# Mutations in a minibinder against a LuxR-type helix-turn-helix protein

A phenylalanine near the C-terminus, set in a run of leucines and isoleucines, marks the binding site on this HTH luxR-type domain-containing protein from Sphingobacteriaceae. The binder is a helical protein of 66 residues. All structures are computed, and each effect on binding reflects a prediction model's assessment of the interface rather than a measurement.

Target sequence: MKDHEDQVLLIRLSEGDEKAFLMLYDRHWERLFIYAVHIVKDQDEAEDVIQEVFAKLWRIKESLLDVKNLSAYLITITKNQALRSILNSKRMNDGLHSFVDYIDAHYPSIEKEYEARELATLIDKHIDRLPEKMREIFVLSRENGLSNKEIAKSLNISEHTVKKQINNSLKRIRSNIRYILLIFIS

Starting binder: SKKDLIELFPKMASIIGPPGDDPYELLYNPDDPEIMEKFVKEWAEVLEMDEEEVRKALEKMLERIK

Computed backbone of the complex, before any changes:
Amino acid sequence: MKDHEDQVLLIRLSEGDEKAFLMLYDRHWERLFIYAVHIVKDQDEAEDVIQEVFAKLWRIKESLLDVKNLSAYLITITKNQALRSILNSKRMNDGLHSFVDYIDAHYPSIEKEYEARELATLIDKHIDRLPEKMREIFVLSRENGLSNKEIAKSLNISEHTVKKQINNSLKRIRSNIRYILLIFIS
Amino acid sequence: SKKDLIELFPKMASIIGPPGDDPYELLYNPDDPEIMEKFVKEWAEVLEMDEEEVRKALEKMLERIK
């Protein structure tokens, strides 16, 4: 089964082995590319998605040793990257990006009490103000999708410490998100 | 604006939801009551808010995005 071979390559990758990285790329890229194409419906954009997925994999390579199913993990981050690409893109795409096209074509003149852009920036500021270690753990969890066990091994700390730091990060950010939601109710 | 809300919603969803969940799922399926209920329960638990408050907020955000 390919899962055992992936685990061997992940160990080598965590040690900075570029050949192991290329072997993981060769084993997975085509399936991920086909998946990304179905989402973004553009081969060049799907290529960019795949490049970003594997660039992320390389950046967090030391954090991947406890990933139990690399194929499922890669599909998950490919999906997230492809959807982010659609949402951030200002380009029109027939049918596939109907969500973006619908929004662009129907700019509402409806006034909002608070600009959502300012609220999103406020959340980013609170994440950036987290103590460096806490922020690192939070980003690995929420942006990179690593489990507490995977993060703990990557950073050589206990799972208890990881869970505590994530909870503390959420506590610092939670009141801002509550505030934002209450604005929309009122 | 709609573009700003579409940026804000998934940012909040990615923070609240567990790793690996799709932060865009409700945006793509705004009329699916099971997906709405999933988000309502998750957000209420994490944010320590009433489910009805969360549901009302999500419904109003989705209405403005339409």

In the starting model, binder helix 1 lays Leu5, Leu8, Met12, Ile15 and Ile16 along a largely hydrophobic target surface. Helix 3 and the following loop meet target Arg174 and Arg178, while helix 4 covers target Leu181, Phe184 and Ile185. Each variant is compared with the parent sequence, the best design up to that point. All mutations are in the binder.

## Ser14Arg and Trp43Phe

Ser14Arg with Trp43Phe gives a better predicted binder and becomes the parent sequence. In helix 1, Ser14 only grazes target Arg142, whereas the longer arginine packs against it. In helix 3, the smaller Phe43 gives up most of the tryptophan's contact with target Leu181, which binder Leu47 now reaches. Either mutation could account for the gain.

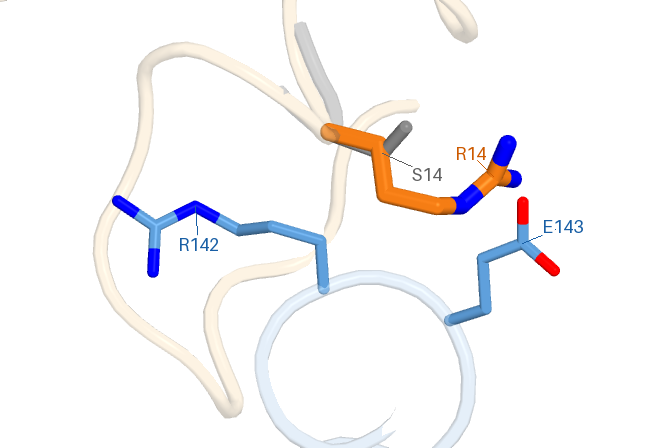
Ser14Arg near target Arg142 and Glu143, with the old binder overlaid on the new pose; old side chains are gray, new ones orange and target residues blue. In every panel, a dashed line is a polar contact in that particular model; the discussion ignores those that don't recur across predictions.

## Arg14Tyr and Phe43Leu

With Arg14Tyr and Phe43Leu, computed binding drops sharply, and the pair is discarded. Tyr14 contacts target Arg142 and Glu143, while Leu43 brushes target Arg174 instead of Leu181. The pose shifts, and binder Asp4 and Leu5 lose packing at the start of helix 1, which may outweigh the added contacts.

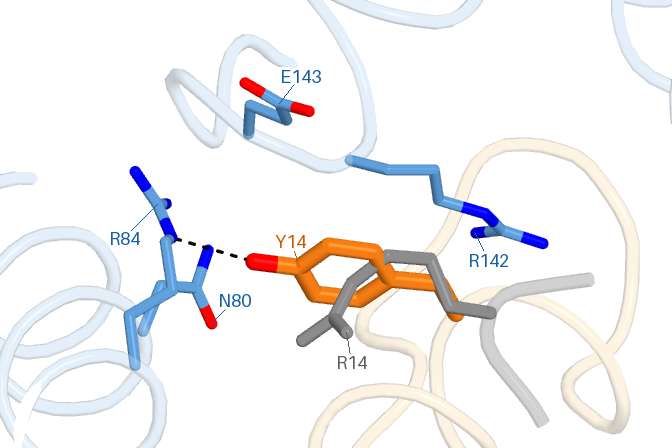
Arg14Tyr with target Arg142 and Glu143, the old binder overlaid on the new pose.

## Met12Val and Met61Leu

Met12Val and Met61Leu together are expected to hurt, so the parent sequence stands. Met12 extends from helix 1 onto target Ile177, Ile180 and Leu181; the short, branched valine makes only marginal contacts. Leu61, in helix 4, still packs against target Phe184. Underfilling at position 12 is a plausible cause, though the mutations are not separated.

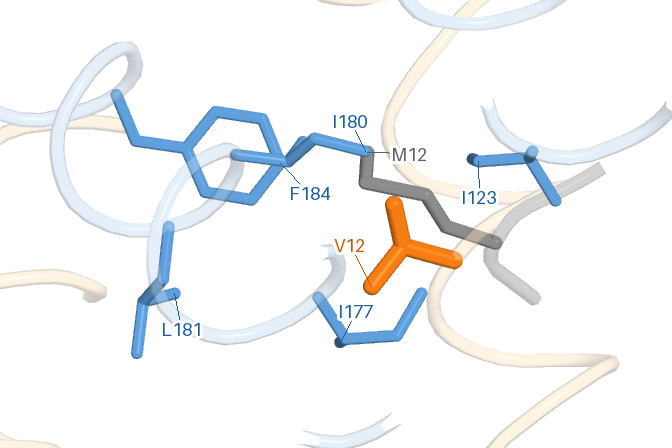
Met12Val among target Ile123, Ile177, Ile180, Leu181 and Phe184.

## Pro18Gly and Lys56Glu

The Pro18Gly and Lys56Glu variant is superior by the score and is carried forward. In the loop after helix 1, Pro18 has no persistent target contact, and glycine only skims target Arg142. Glu56, in helix 4, rests on target Ile185 as lysine does. These contacts explain little; a freer loop or more negative charge near an arginine-rich site might contribute.

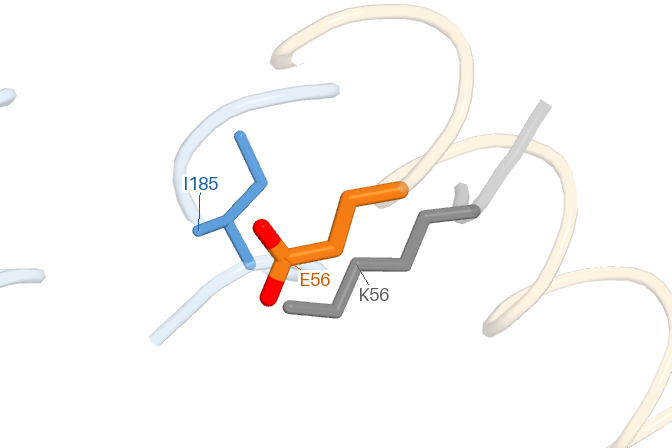
Lys56Glu beside target Ile185.

## Asp4Thr and Met49Glu

Asp4Thr plus Met49Glu yields a much poorer predicted binder and is dropped. Threonine cannot keep the salt bridge from Asp4 to target Arg117 and lies against target Glu115 and Ala116. In the loop after helix 3, Glu49 forms a salt bridge with target Arg178 but loses the methionine's packing on Leu181. The pose shifts and binder Leu5, Leu8 and Met12 each lose a contact, so the new charge pair appears to be poor compensation.

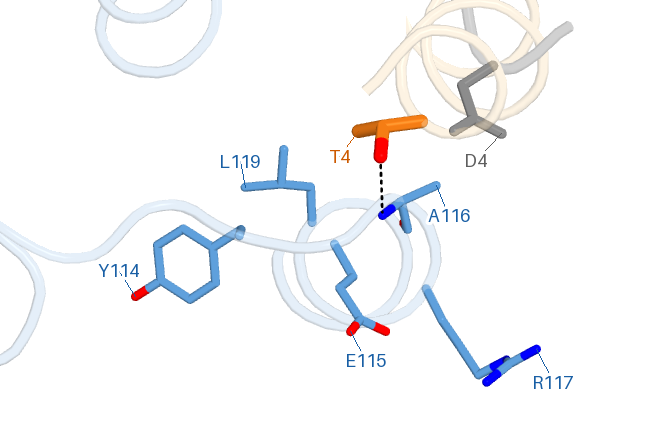
Asp4Thr near target Glu115, Ala116 and Arg117.

## Pro19Trp and Leu47Asp

Pro19Trp and Leu47Asp send computed binding far down, and neither is kept. In the parent sequence, Pro19 sits against target loop residues Gly145 and Leu146, and Leu47 of helix 3 packs on target Arg174, Ile177, Arg178 and Leu181. The variant cannot be placed reliably, so its contacts are unknown. A charge against hydrophobic residues or a bulky ring at the loop could each be disruptive.

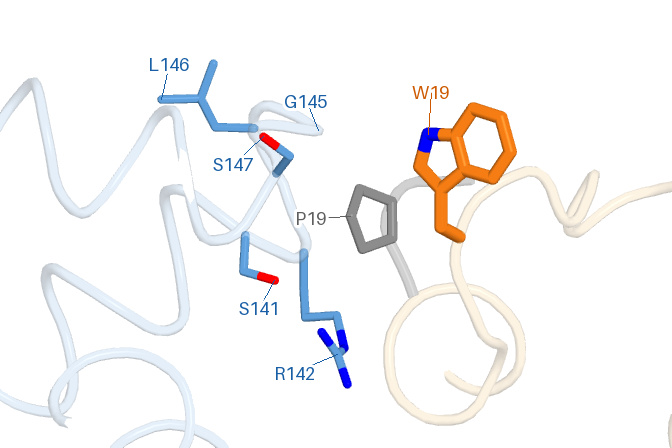
Pro19Trp near target Gly145 and Leu146, with the variant overlaid on the earlier design's pose.

## Val46Phe and Glu56Pro

Combining Val46Phe with Glu56Pro is inferior by the score, leaving the parent sequence in place. Phe46, in helix 3, retains the valine's contact with target Leu170 and backbone hydrogen bond to Arg174, and adds packing on that arginine. Pro56 loses hold of target Ile185. Proline lacks the amide hydrogen that a helix needs, so it may distort helix 4.

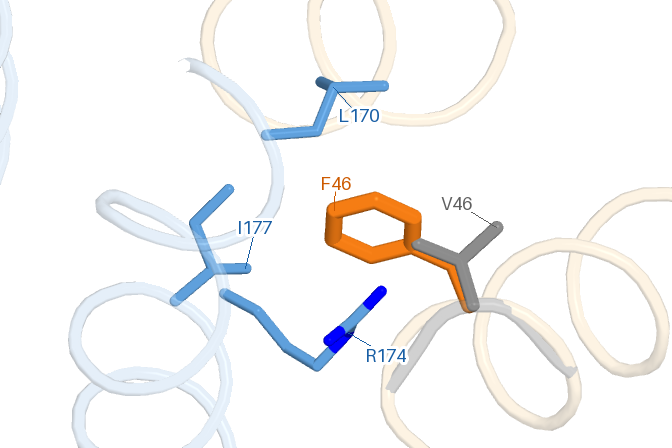
Val46Phe with target Leu170, Arg174 and Ile177, the old binder overlaid on the new pose.

## Leu8Phe and Glu48Gly

Leu8Phe with Glu48Gly is expected to hurt considerably and is not retained. Phe8 keeps the leucine's contacts with target Ala116, Leu119, Ala120 and Phe184 and adds Ile123 and Ile180, but binder Met12 loses Ile180. In the loop after helix 3, Gly48 forfeits both packing and a salt bridge with target Arg174. Crowding by the ring, loss of the charge pair, or both may be responsible.

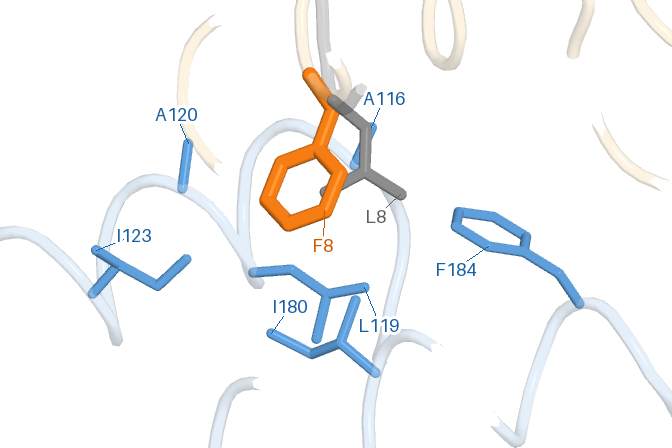
Leu8Phe among target Ala116, Leu119, Ala120, Ile123, Ile180 and Phe184, the old binder overlaid on the new pose.

## Phe43Tyr and Met61Leu

Phe43Tyr and Met61Leu make a poorer predicted binder, which is set aside. Tyr43 remains at the fringe of target Leu181, and Leu61 keeps the contact with target Phe184. Binder Leu47 loses Leu181, as in the earlier variant containing Met61Leu. Branched leucine may fit less well than flexible methionine, but the contacts do not settle this.

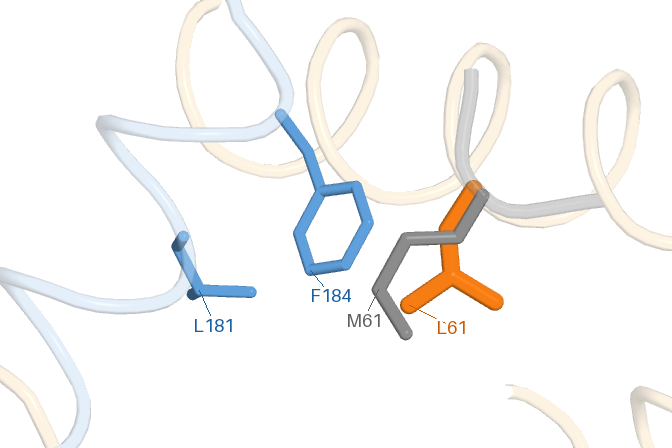
Met61Leu beside target Leu181 and Phe184.

## Gly17Val and Met61Tyr

Computed binding goes down with Gly17Val and Met61Tyr, so the parent sequence is unchanged. Gly17, in the loop after helix 1, makes a backbone hydrogen bond to target Arg142 that valine loses, perhaps because it restricts the loop's conformation. Tyr61 packs against target Phe184 like methionine and gains no new partner.

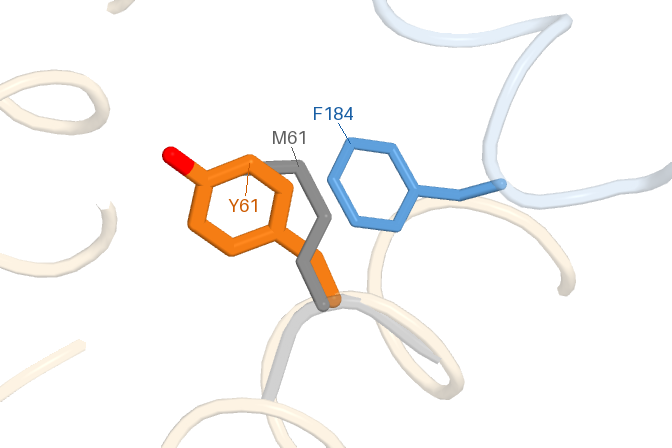
Met61Tyr beside target Phe184, the old binder overlaid on the new pose.

## Pro19Ala and Glu56Ala

The double substitution Pro19Ala and Glu56Ala is inferior by the score and is discarded. The proline's packing on target Gly145 and Leu146 gives way to glancing contacts around that loop, and Ala56 scarcely reaches target Ile185. Both alanines appear too small to preserve the original packing.

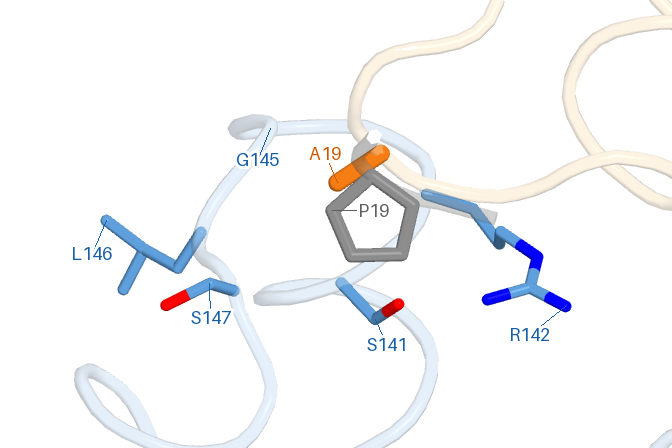
Pro19Ala near target Ser141, Arg142, Gly145, Leu146 and Ser147.

## Leu47Phe and Glu53Tyr

Leu47Phe and Glu53Tyr produce a far poorer predicted binder and are not adopted. Phe47 holds target Arg174, Ile177 and the backbone hydrogen bond to Arg178, but stops packing on Arg178 and Leu181. In helix 4, Tyr53 trades weak contacts for packing on target Leu96, outside the main site. Binder Ile16 and Pro19 also lose contacts, suggesting that the added bulk unsettles the fit.

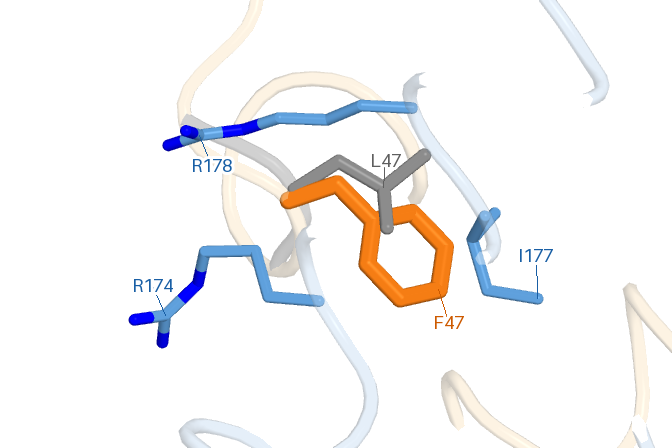
Leu47Phe with target Arg174, Ile177 and Arg178, the old binder overlaid on the new pose.

## Leu5Arg and Ile15Val

Leu5Arg and Ile15Val, both in helix 1, are expected to hurt and are left behind. Arg5 keeps target Ala116 but loses Phe184. Val15, one carbon shorter than isoleucine, retains target Phe138 and the backbone hydrogen bond to Arg142 while losing Ile127 and Ile177. Reduced hydrophobic contact at either end of the helix could explain the decline.

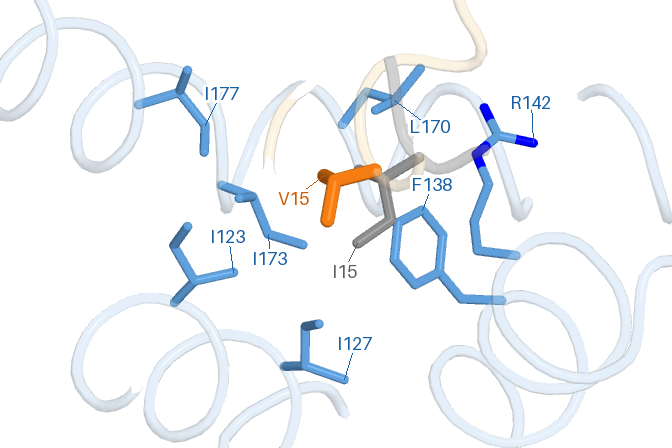
Ile15Val near target Ile127, Phe138, Arg142 and Ile177.

## Arg14Lys and Ile15Leu

For Arg14Lys with Ile15Leu, computed binding falls, and the parent sequence holds. Lys14 gains a salt bridge with target Glu143 but loses the backbone hydrogen bond that Arg14 now makes to target Arg142. Leu15 keeps the isoleucine's contacts and adds target Ile173. The lost hydrogen bond may matter, although the contacts give no clear explanation.

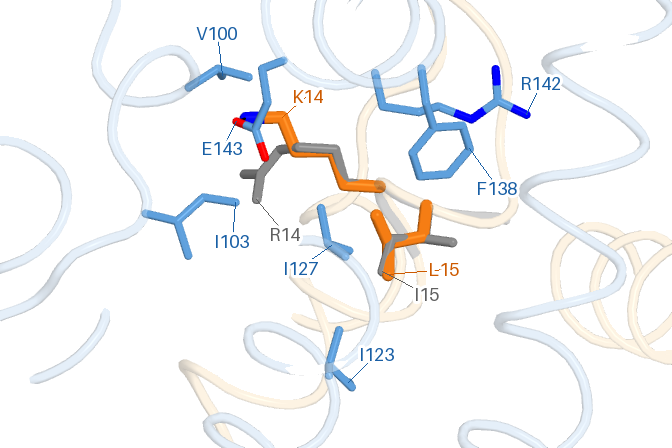
Arg14Lys and Ile15Leu near target Ile127, Phe138, Arg142 and Glu143, the old binder overlaid on the new pose.

## Pro10Gly and Tyr28Arg

Pro10Gly and Tyr28Arg are expected to help, and this variant becomes the parent sequence. Neither position 10 in helix 1 nor position 28 in helix 2 contacts the target consistently, before or after, and binder Leu47 even loses target Leu181. The benefit is presumably indirect, for example through removal of a proline from within helix 1.

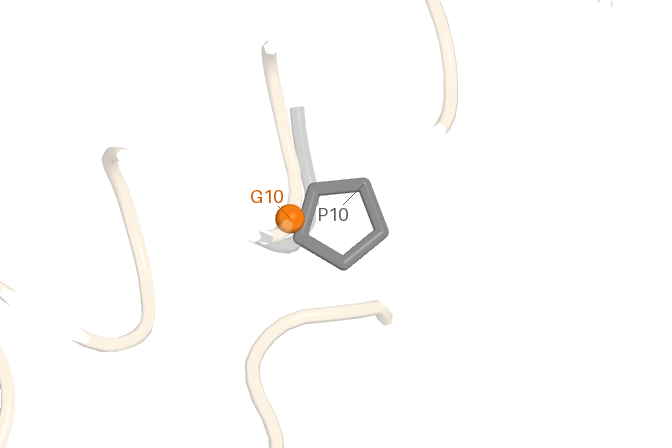
Pro10Gly, with no target residue close enough to be drawn.

## Arg14Leu and Ala57Ser

Arg14Leu together with Ala57Ser is a poorer predicted binder and is dropped. Leu14 packs against target Arg142 without the backbone hydrogen bond. In helix 4, Ser57 keeps the alanine's contacts with target Leu181 and Ile185 and hydrogen-bonds to the Leu181 backbone. That bond may not repay the change at position 14 or the cost of a hydroxyl in a nonpolar patch.

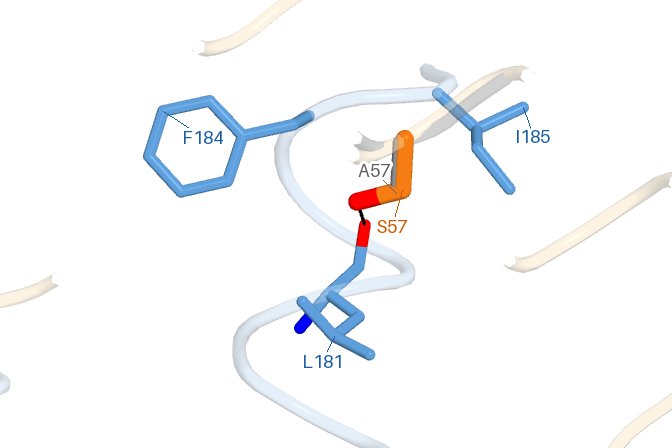
Ala57Ser with target Leu181, Phe184 and Ile185, the old binder overlaid on the new pose.

## Leu5Met and Glu56Leu

Leu5Met and Glu56Leu leave computed binding about level, so the parent sequence is kept. Met5 contacts target Ala116 and Phe184 just as leucine does, and Leu56 takes over the packing on target Ile185. Both positions appear to tolerate side chains that preserve these contacts.

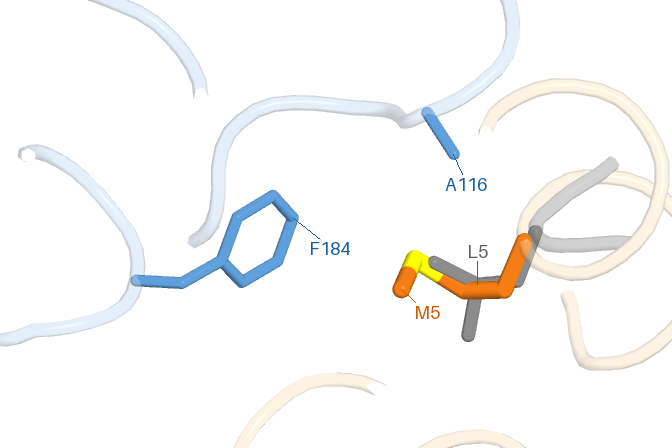
Leu5Met beside target Ala116 and Phe184.

## The final design and what the target favors

The best design carries Pro10Gly, Ser14Arg, Pro18Gly, Tyr28Arg, Trp43Phe and Lys56Glu. It is a far better predicted binder than the starting design, and its interface is modelled with confidence.

Final binder: SKKDLIELFGKMARIIGGPGDDPYELLRNPDDPEIMEKFVKEFAEVLEMDEEEVREALEKMLERIK

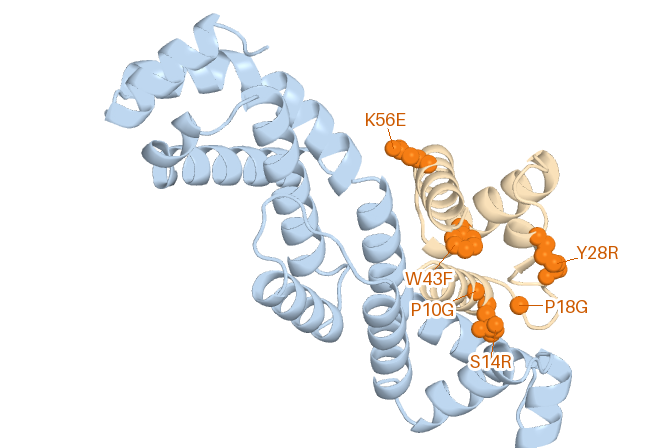
The final complex, with the target pale blue, the binder pale orange and side chains that differ from the start as orange spheres.

Because mutations come in pairs, single-position preferences are inferences. The predictions favor medium-sized hydrophobic side chains along binder helix 1: leucine or methionine at position 5 and Leu8 against target Ala116 and Phe184, Met12 on target Ile177, Ile180 and Leu181, and Ile15 on target Phe138 and Ile177. Binder Leu47, Met49, Ala57 and Met61 extend this cover across target Ile177, Leu181, Phe184 and Ile185. At position 56, glutamate or leucine maintains contact with target Ile185.

Around this core, the favored design pairs binder Asp4, Lys11 and Glu48 with target Arg117, Asp124 and Arg174, respectively. It places Arg14 against target Arg142 and follows helix 1 with a loop of Gly17, Gly18 and Pro19, the proline resting on target Gly145 and Leu146.

The predictions disfavor variants that shorten residue 12 or 15, put phenylalanine at 8 or 47, put an acid at 47 or 49, remove the acid at 4 or 48, or introduce proline into helix 4. Added contacts alone do not ensure better computed binding, and the gains here come with changes at the rim of the interface or away from it, leaving the hydrophobic core in place.